The target is a gamma-glutamylcyclotransferase family protein from Mucilaginibacter.

Target sequence: MEYLFAYGTLLKHFENEVLKPLEDFLTFTGKGLLKGELYDLGEYPALIKAKELSQTVAGEVYSIDSNANHVLAALDEYEGAEYSRQQQWVRLHNGKEVRCWVYVYQYTPGPNHIKIIDGDYLAYIRNKVDNG

Starting minibinder sequence: MDVEKVLKRLAPWDYFTVMTALRHIRLYVQLKREGEPSEEQVRAKEEFLEKQIRKMRRVAEKARKAGEKEYAEAVKMAIKEVKEKMKNA

The two are predicted to dock like this:
């Protein structure tokens, strides 16, 4: 069983129509946290490996029900060359740990990129929309 | 022609292919204008976009062979946009 941790535009909340052909292969498993830092790069978030162990990123875990290689290949294309797909441990809200595929930004965020301090992209975007 | 509305009527995986390419050309332009990309980062994104252009060409050819002229034209317009923005960025 393969798992995916989504923390940005892949979150189910956004109902991304482009990703519709993937919906039948993904089943929500739960919300969870992984160790990492999150940045706003303008139109998309970047997760990087945490330099400090206390920093976490909030997201959603999905199981990949079938055709995992095909699903992951499509997600690789959607995320693009700036991200590397890596295995990382995610702690679900129920306390279980699951090893997930995660898209990690391969470059250092620039000085003008905003750090999302609490690591919660959905909350960050909602505040941006409500205040914009 | 309303290119966006025509593209939405493509088969789901063909729509995924075209819209993914359009997403990435927009992000490439943003990176070049507002970022400080390394030569390696630029090269990687350009190689990725060239791959996406080849995939879109297959979508356009499939539509052409099926007699779906409006779809084929919309996909060719998307290809043109990606190529022009890569050249001008």
């Amino acid at each position: 069983m393969e798992y995916l941790f989504a923390y940005g535009t892949l979150l189910k909340h956004f109902e991304n129509e482009v990703l519709k052909p993937l919906e039948d292969f993904l089943t929500f498993t739960g919300k969870g946290l992984l160790k990492g830092e999150l940045y706003d790069l303008g139109e998309y978030p970047a997760l990087i490996k945490a330099k400090e162990l206390s920093q976490t990123v909030a997201g959603e875990v999905y199981s990949i029900d079938s055709n995992a290689n095909h699903v992951l290949a499509a997600l690789d294309e959607y995320e693009g060359a700036e991200y590397s797909r890596q295995q990382q441990w995610v702690r679900l809200h129920n306390g279980k740990e699951v090893r997930c595929w995660v898209y990690v930004y391969q470059y250092t965020p620039g000085p003008n990129h905003i750090k999302i301090i609490d690591g919660d992209y959905l909350a960050y975007i909602r505040n941006k929309v409500d205040n914009g | 022609m309303d290119v966006e509305k025509v593209l939405k009527r493509l088969a789901p995986w063909d729509y995924f292919t075209v819209m993914t390419a359009l997403r990435h050309i927009r992000l490439y332009v943003q990176l070049k204008r507002e970022g400080e990309p390394s030569e390696e980062q630029v090269r990687a994104k350009e190689e990725f976009l060239e791959k996406q252009i080849r995939k879109m060409r297959r979508v356009a050819e499939k539509a052409r062979k099926a007699g779906e002229k409006e779809y084929a034209e919309a996909v060719k317009m998307a290809i043109k946009e990606v190529k022009e923005k890569m050249k001008n960025a």

All structures and binding outcomes here were predicted computationally, and none has been measured.

## Variant 1: P12R+R23A+L27F

On binder helix 2, P12 rested against target P21, R23 lay on target Y78 and hydrogen-bonded to its backbone, and L27 touched target E43 and Y44. With P12R+R23A+L27F, predicted affinity was far lower than for the parent, meaning the best design so far. No reliable bound arrangement emerged, and no single swap could be blamed.

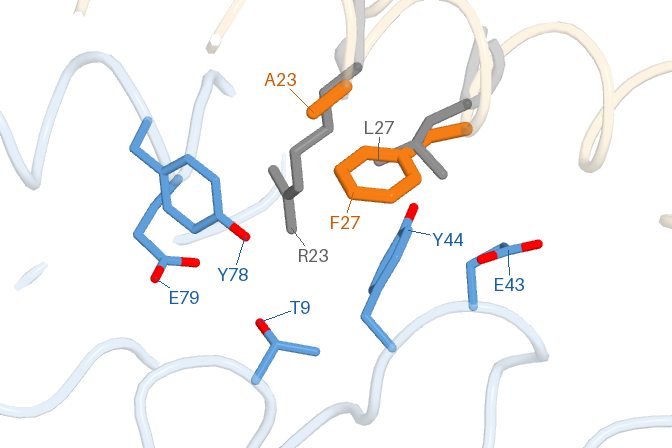
L27F and R23A near target T9, E43, Y44, Y78 and E79, with old side chains gray, new ones orange and target residues blue. The close-ups each come from a single predicted structure, whose polar contacts are dashed; the description keeps to bonds found in a majority of the models.

## Variant 2: W13Q

W13Q replaced a helix 2 tryptophan nestled among target P21, L22, H70 and A74. Predicted affinity was compromised. The glutamine found no lasting partner, although binder T20 and R23 picked up contacts. This largely nonpolar patch probably suits a broad aromatic ring better than a flexible amide.

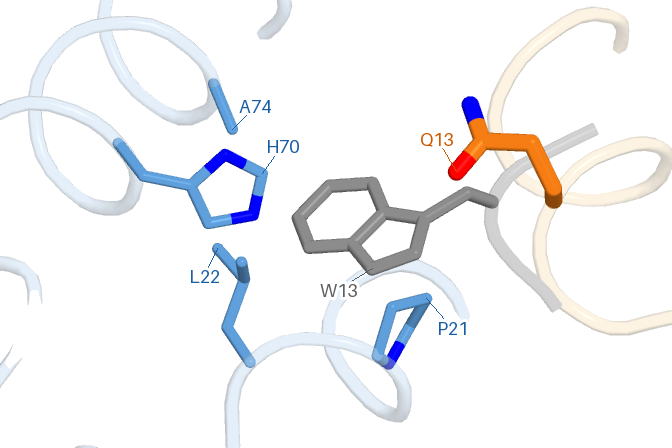
W13Q beside target P21, L22, H70 and A74.

## Variant 3: P12D

P12D changed the helix 2 proline that leaned on target P21. The computed binding call was a loss. The aspartate touched target K20 and P21, while binder R23 gained a salt bridge to target E79 and binder R26 lost its bridge to target E43. These mixed changes offered no clear explanation, though proline's rigidity may have helped shape this end of the helix.

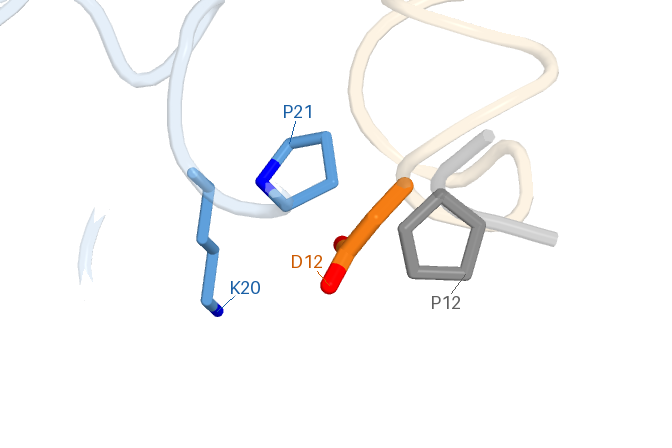
P12D beside target K20 and P21.

## Variant 4: G35Q

G35Q added a side chain in the loop after binder helix 2, where glycine had made no consistent target contact. Predicted affinity rose, and this variant became the parent. The glutamine lay against target Y107 and hydrogen-bonded to the backbone of target T108, while binder P12, F16 and T20 added contacts. Its reach and polar tip probably extended the interface to this target loop.

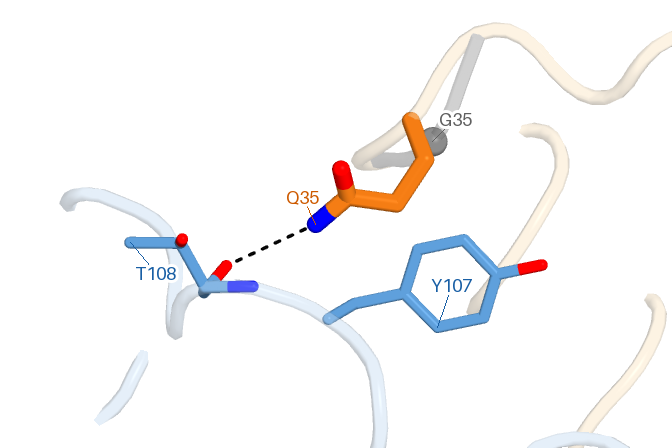
G35Q near target Y107 and T108, with the old binder superimposed on the new pose.

## Variant 5: M19G+E34D+E36Q+K45M

On binder helix 2, M19 grazed target V18 and Y78, and E34 touched target H113. Binder E36, in the loop, had no regular partner, and K45, on helix 3, formed a salt bridge with target E82. One would expect M19G+E34D+E36Q+K45M to bind more tightly than the parent, and all four swaps were carried forward.

D34 made a backbone hydrogen bond with target N112, and M45 lay against target E82. G19 only brushed target V18, and Q36 stayed free. Elsewhere, binder K8 reached target E17 and binder R23 hydrogen-bonded to target T9. The bridge to E82 seemed dispensable here, but the gain could not be assigned to one swap.

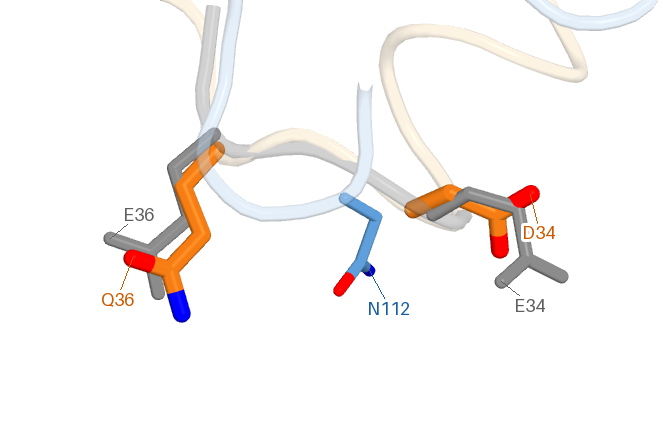
E34D and E36Q with target N112, the old binder superimposed on the new pose.

## Variant 6: D34H+Q35T+Q41V+Q52N

Binder D34 and Q35 both hydrogen-bonded to target N112. On helix 3, Q41 bonded to target E82 and Y105, and Q52 to target E77. Modelled affinity for D34H+Q35T+Q41V+Q52N was lower than the parent's.

H34 and N52 only skimmed their old partners, while T35 touched target H113 and V41 target Y107. The edited positions had lost their hydrogen bonds, a plausible cause: valine has no polar tip, and threonine and asparagine reach less far than glutamine.

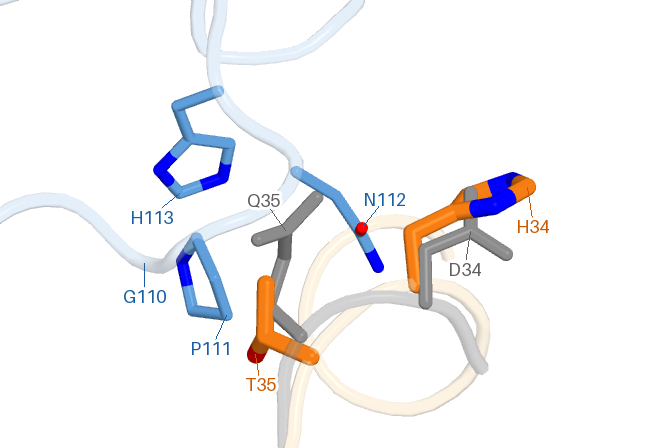
Q35T and D34H beside target G110, P111, N112 and H113.

## Variant 7: R23K+Q35V+A44M

Binder R23 lay against target Y44 and Y78, hydrogen-bonded to T9 and Y78, and paired with the charge of E79. Binder Q35 met target G110, N112 and H113, while A44, on helix 3, grazed target A81 and Y107. With R23K+Q35V+A44M, predicted affinity was compromised.

K23 kept both tyrosines but lost the T9 bond and the salt bridge. V35 made only glancing contacts, and M44 touched no more than alanine had. A looser hold on the target loop may have contributed, though the valine was not tested alone.

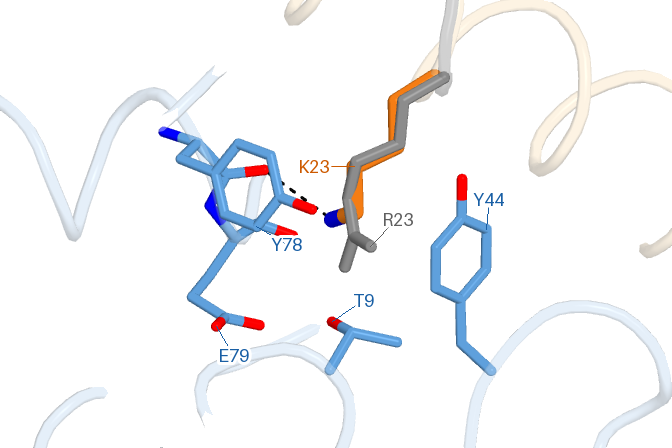
R23K among target T9, Y44, Y78 and E79.

## Variant 8: Q35E

Q35E put a charge on the binder loop residue that touched target G110, N112 and H113 and bonded to the N112 backbone. The predicted binding call was essentially no change, so the parent stayed. Glutamate kept those contacts and added a hydrogen bond to target H113. Length and polarity probably mattered more here than charge.

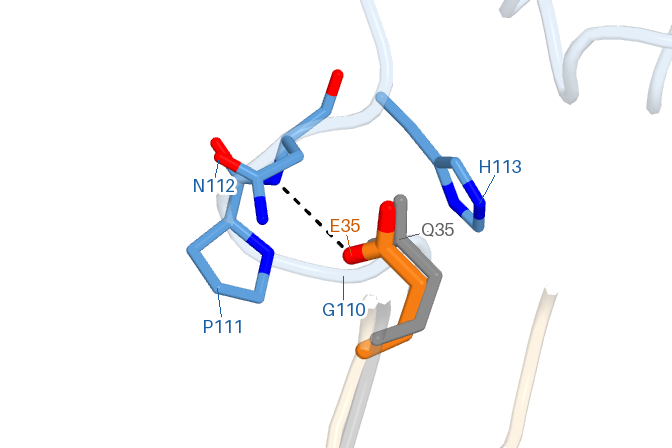
Q35E beside target G110, P111, N112 and H113.

## Variant 9: T20H

T20H enlarged a helix 2 residue that sat against target E77. Predicted affinity fell sharply, and the binder could no longer be placed reliably on the target. A likely reading is that the histidine ring did not fit where the binder and target helices lay close together.

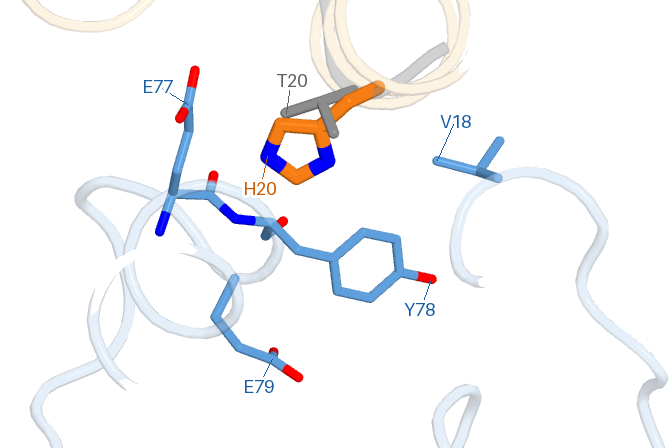
T20H overlaid on the parent's pose, near target V18, E77, Y78 and E79.

## Variant 10: F16E+E40K+K55Y

F16, on binder helix 2, sat among target V18, A74, E77 and Y78. On helix 3, E40 brushed target Y107 and K55 formed a salt bridge with target E77. One would expect F16E+E40K+K55Y to bind far more weakly than the parent. The modelled complex was too uncertain to give contacts. Burying a carboxylate in a mostly nonpolar site and removing a charge pair could both have been costly.

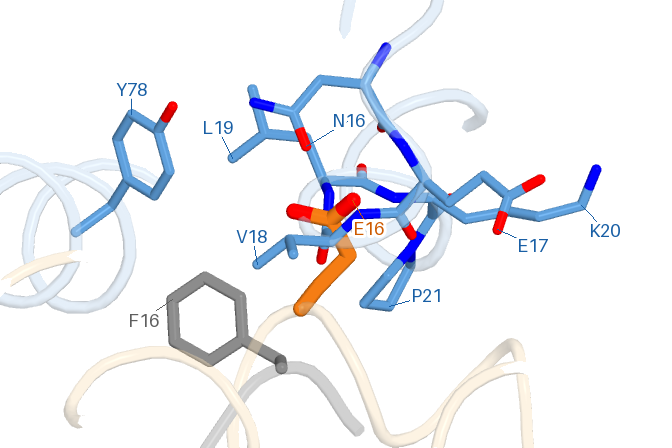
F16E overlaid on the parent's pose, near target N16 through P21 and Y78.

## Variant 11: K8H+F16V+R23Q+H24S

K8, on binder helix 1, formed a salt bridge with target E17. Binder F16, R23 and H24 converged on target Y78, with H24 bonding to its backbone and touching target E79. Computed affinity for K8H+F16V+R23Q+H24S was much lower than the parent's, and no dependable pose remained. Every swap shortened a contacting side chain, so several supports may have gone at once.

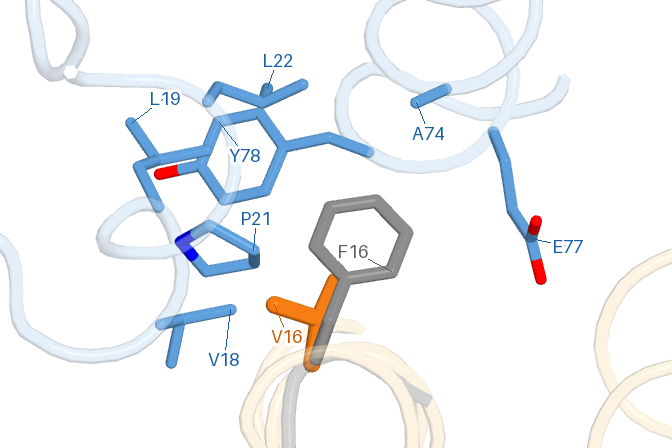
F16V overlaid on the parent's pose, near target V18, L19, P21, L22, A74, E77 and Y78.

## Variant 12: R23K

R23K alone replaced the arginine that engaged target T9, Y44, Y78 and E79. Predicted affinity was about unaltered, and the parent was kept. Lysine lost the T9 bond but preserved the tyrosine contacts, the Y78 backbone bond and the E79 salt bridge. A long, positive side chain apparently sufficed, suggesting that variant 7 suffered from its other swaps or from the combination.

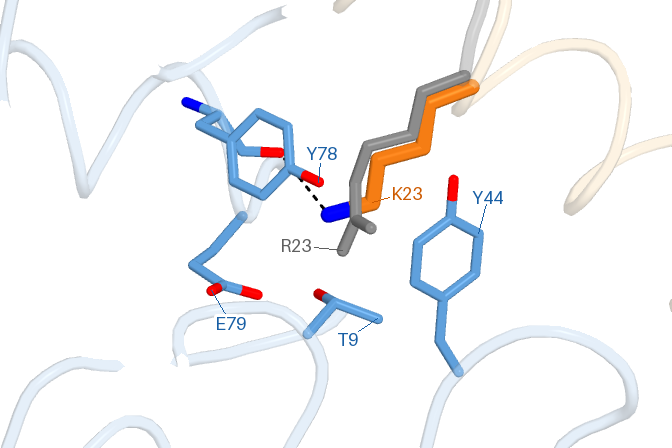
R23K beside target T9, Y44, Y78 and E79.

## Variant 13: R23Y+L27V+Q35N+Q41M

Binder R23 and L27 both touched target Y44, with R23 also bonding to target T9, Y78 and E79. Binder Q35 bonded to target N112, and Q41 to target E82 and Y105. The modelled binding call for R23Y+L27V+Q35N+Q41M was a large loss.

Y23 merely rested on target Y78, V27 still touched Y44, and N35 bonded to target H113 instead. M41 stayed against target E82 and Y107 without hydrogen bonds. The polar interactions lost at binder positions 23 and 41 were plausible contributors.

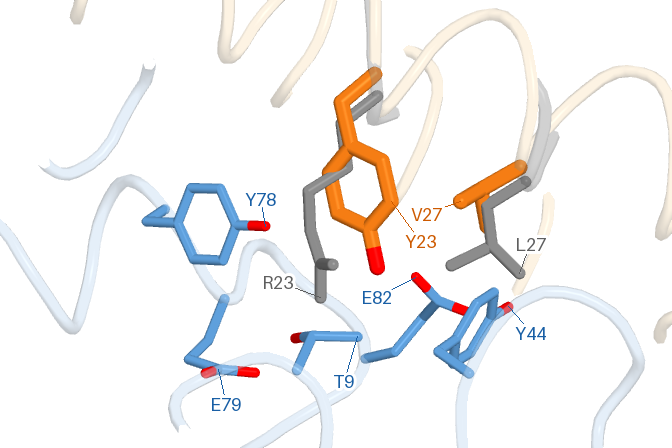
R23Y and L27V near target T9, Y44, Y78, E79 and E82.

## Variant 14: K8L+R23Y+F48L

Binder K8 and R23 formed salt bridges with target E17 and E79, respectively, and F48, on helix 3, covered target E77, G80 and A81. Through K8L+R23Y+F48L, predicted affinity fell steeply, leaving no trustworthy pose. Removing positive charges opposite an acidic surface may have hurt. Both variants containing R23Y fared very poorly, although neither isolated it.

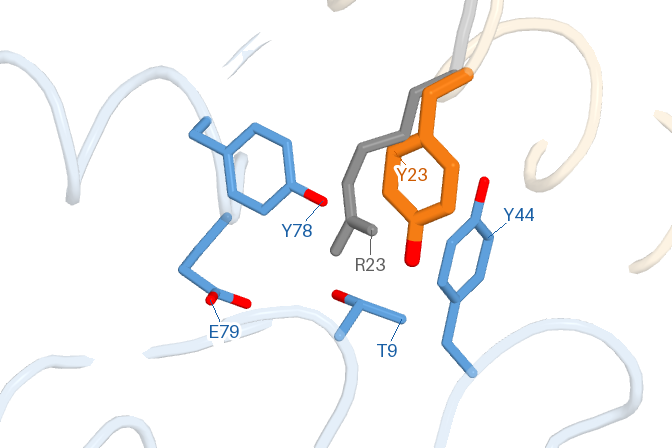
R23Y overlaid on the parent's pose, near target T9, Y44, Y78 and E79.

## Variant 15: L27R+F48Q+M77E

Binder L27 touched target Y44, and F48 lay over target E77, G80 and A81. The binder's own M77, on helix 4, had no stable target contact. One would expect L27R+F48Q+M77E to bind more tightly, and it became the parent.

Q48 still touched target G80 and A81 and now hydrogen-bonded to the backbones of target E77 and A81. R27 kept the Y44 contact, and the new glutamate stayed free. Binder R23 lost some interactions, including its bridge to target E79. An amide can satisfy backbone groups that phenylalanine cannot, which may have helped, but the swaps were not tested separately.

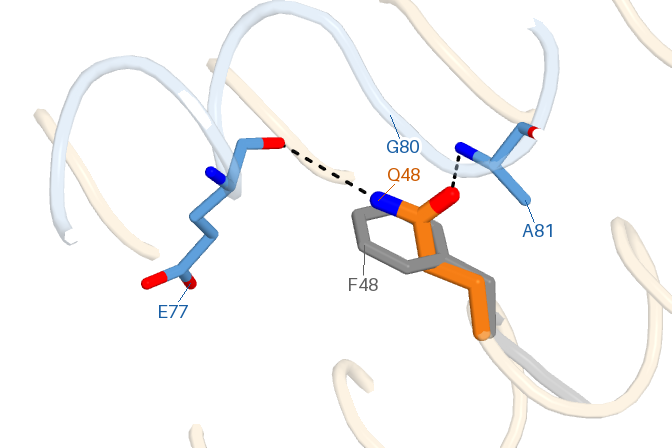
F48Q beside target E77, G80 and A81.

## Variant 16: Y15F+F16L+D34E

Along binder helix 2, Y15 touched target E17 and V18, F16 met target V18, A74, E77 and Y78, and D34 bonded to target N112. Predicted affinity for Y15F+F16L+D34E was far lower than the parent's.

F15 shifted to target P21, and L16 reached only target V18 and L22. E34 had no lasting partner, and binder Q35 also lost its N112 bond. Together, these conservative-looking swaps seemed to unsettle both ends of the interface.

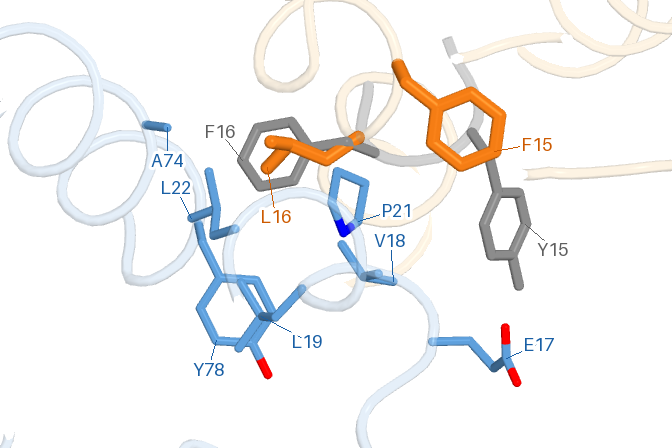
F16L and Y15F near target E17, V18, L19, P21, L22, A74 and Y78.

## Variant 17: W13Y+F16R+R23L+Q48L

Binder W13 and F16 covered the target surface around V18, L22 and A74. Binder R23 hydrogen-bonded to target T9 and Y78, and Q48 to the backbones of target E77 and A81. With W13Y+F16R+R23L+Q48L, computed affinity was severely compromised.

Y13 made no sustained contact, and R16 touched only target A74. Both leucines stayed against the target but supplied no hydrogen bonds. The loss probably reflected poorer nonpolar coverage together with missing polar anchors.

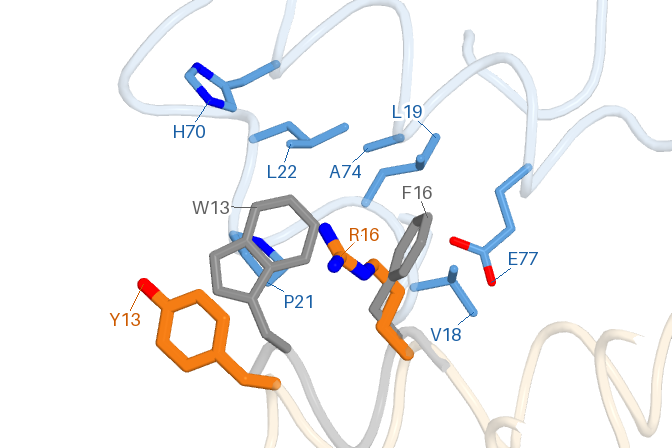
F16R and W13Y near target V18, L19, P21, L22, H70, A74 and E77.

## What this target wants from a binder

The best design was variant 15, which carried G35Q, M19G+E34D+E36Q+K45M and L27R+F48Q+M77E. It was predicted to bind far better than the starting design, with a confidently modelled interface.

Final sequence: MDVEKVLKRLAPWDYFTVGTALRHIRRYVQLKRDQQPSEEQVRAMEEQLEKQIRKMRRVAEKARKAGEKEYAEAVKEAIKEVKEKMKNA

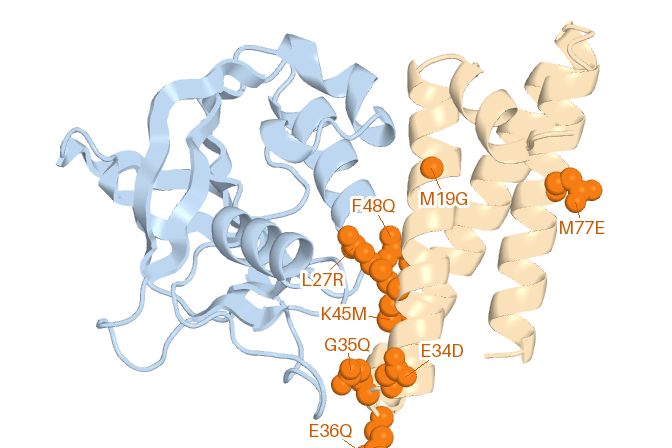
The whole final complex, with the target pale blue, the binder pale orange and side chains that differ from the start as orange spheres.

The predictions favored large aromatics, binder W13 and F16, against the target helices bearing V18, P21, L22, A74 and Y78, flanked by binder P12 and Y15. Further along helix 2, they favored a small threonine at 20 and a long, positive arginine or lysine at 23. Binder H24 bonded to the target Y78 backbone, and K8, R26 and K55 paired with target E17, E43 and E77, respectively.

Against the target's loops, the predictions favored polar side chains with enough reach: glutamine or glutamate at binder position 35, facing target N112 and H113, and glutamine at 41 and 48. The evidence for 41 and 48, as for 16, came only from combined swaps.

The predictions argued against aspartate at 12, glutamine at 13 and especially histidine at 20. They also disfavored every combination that replaced F16, removed the positive charge at 23 or shortened Q35.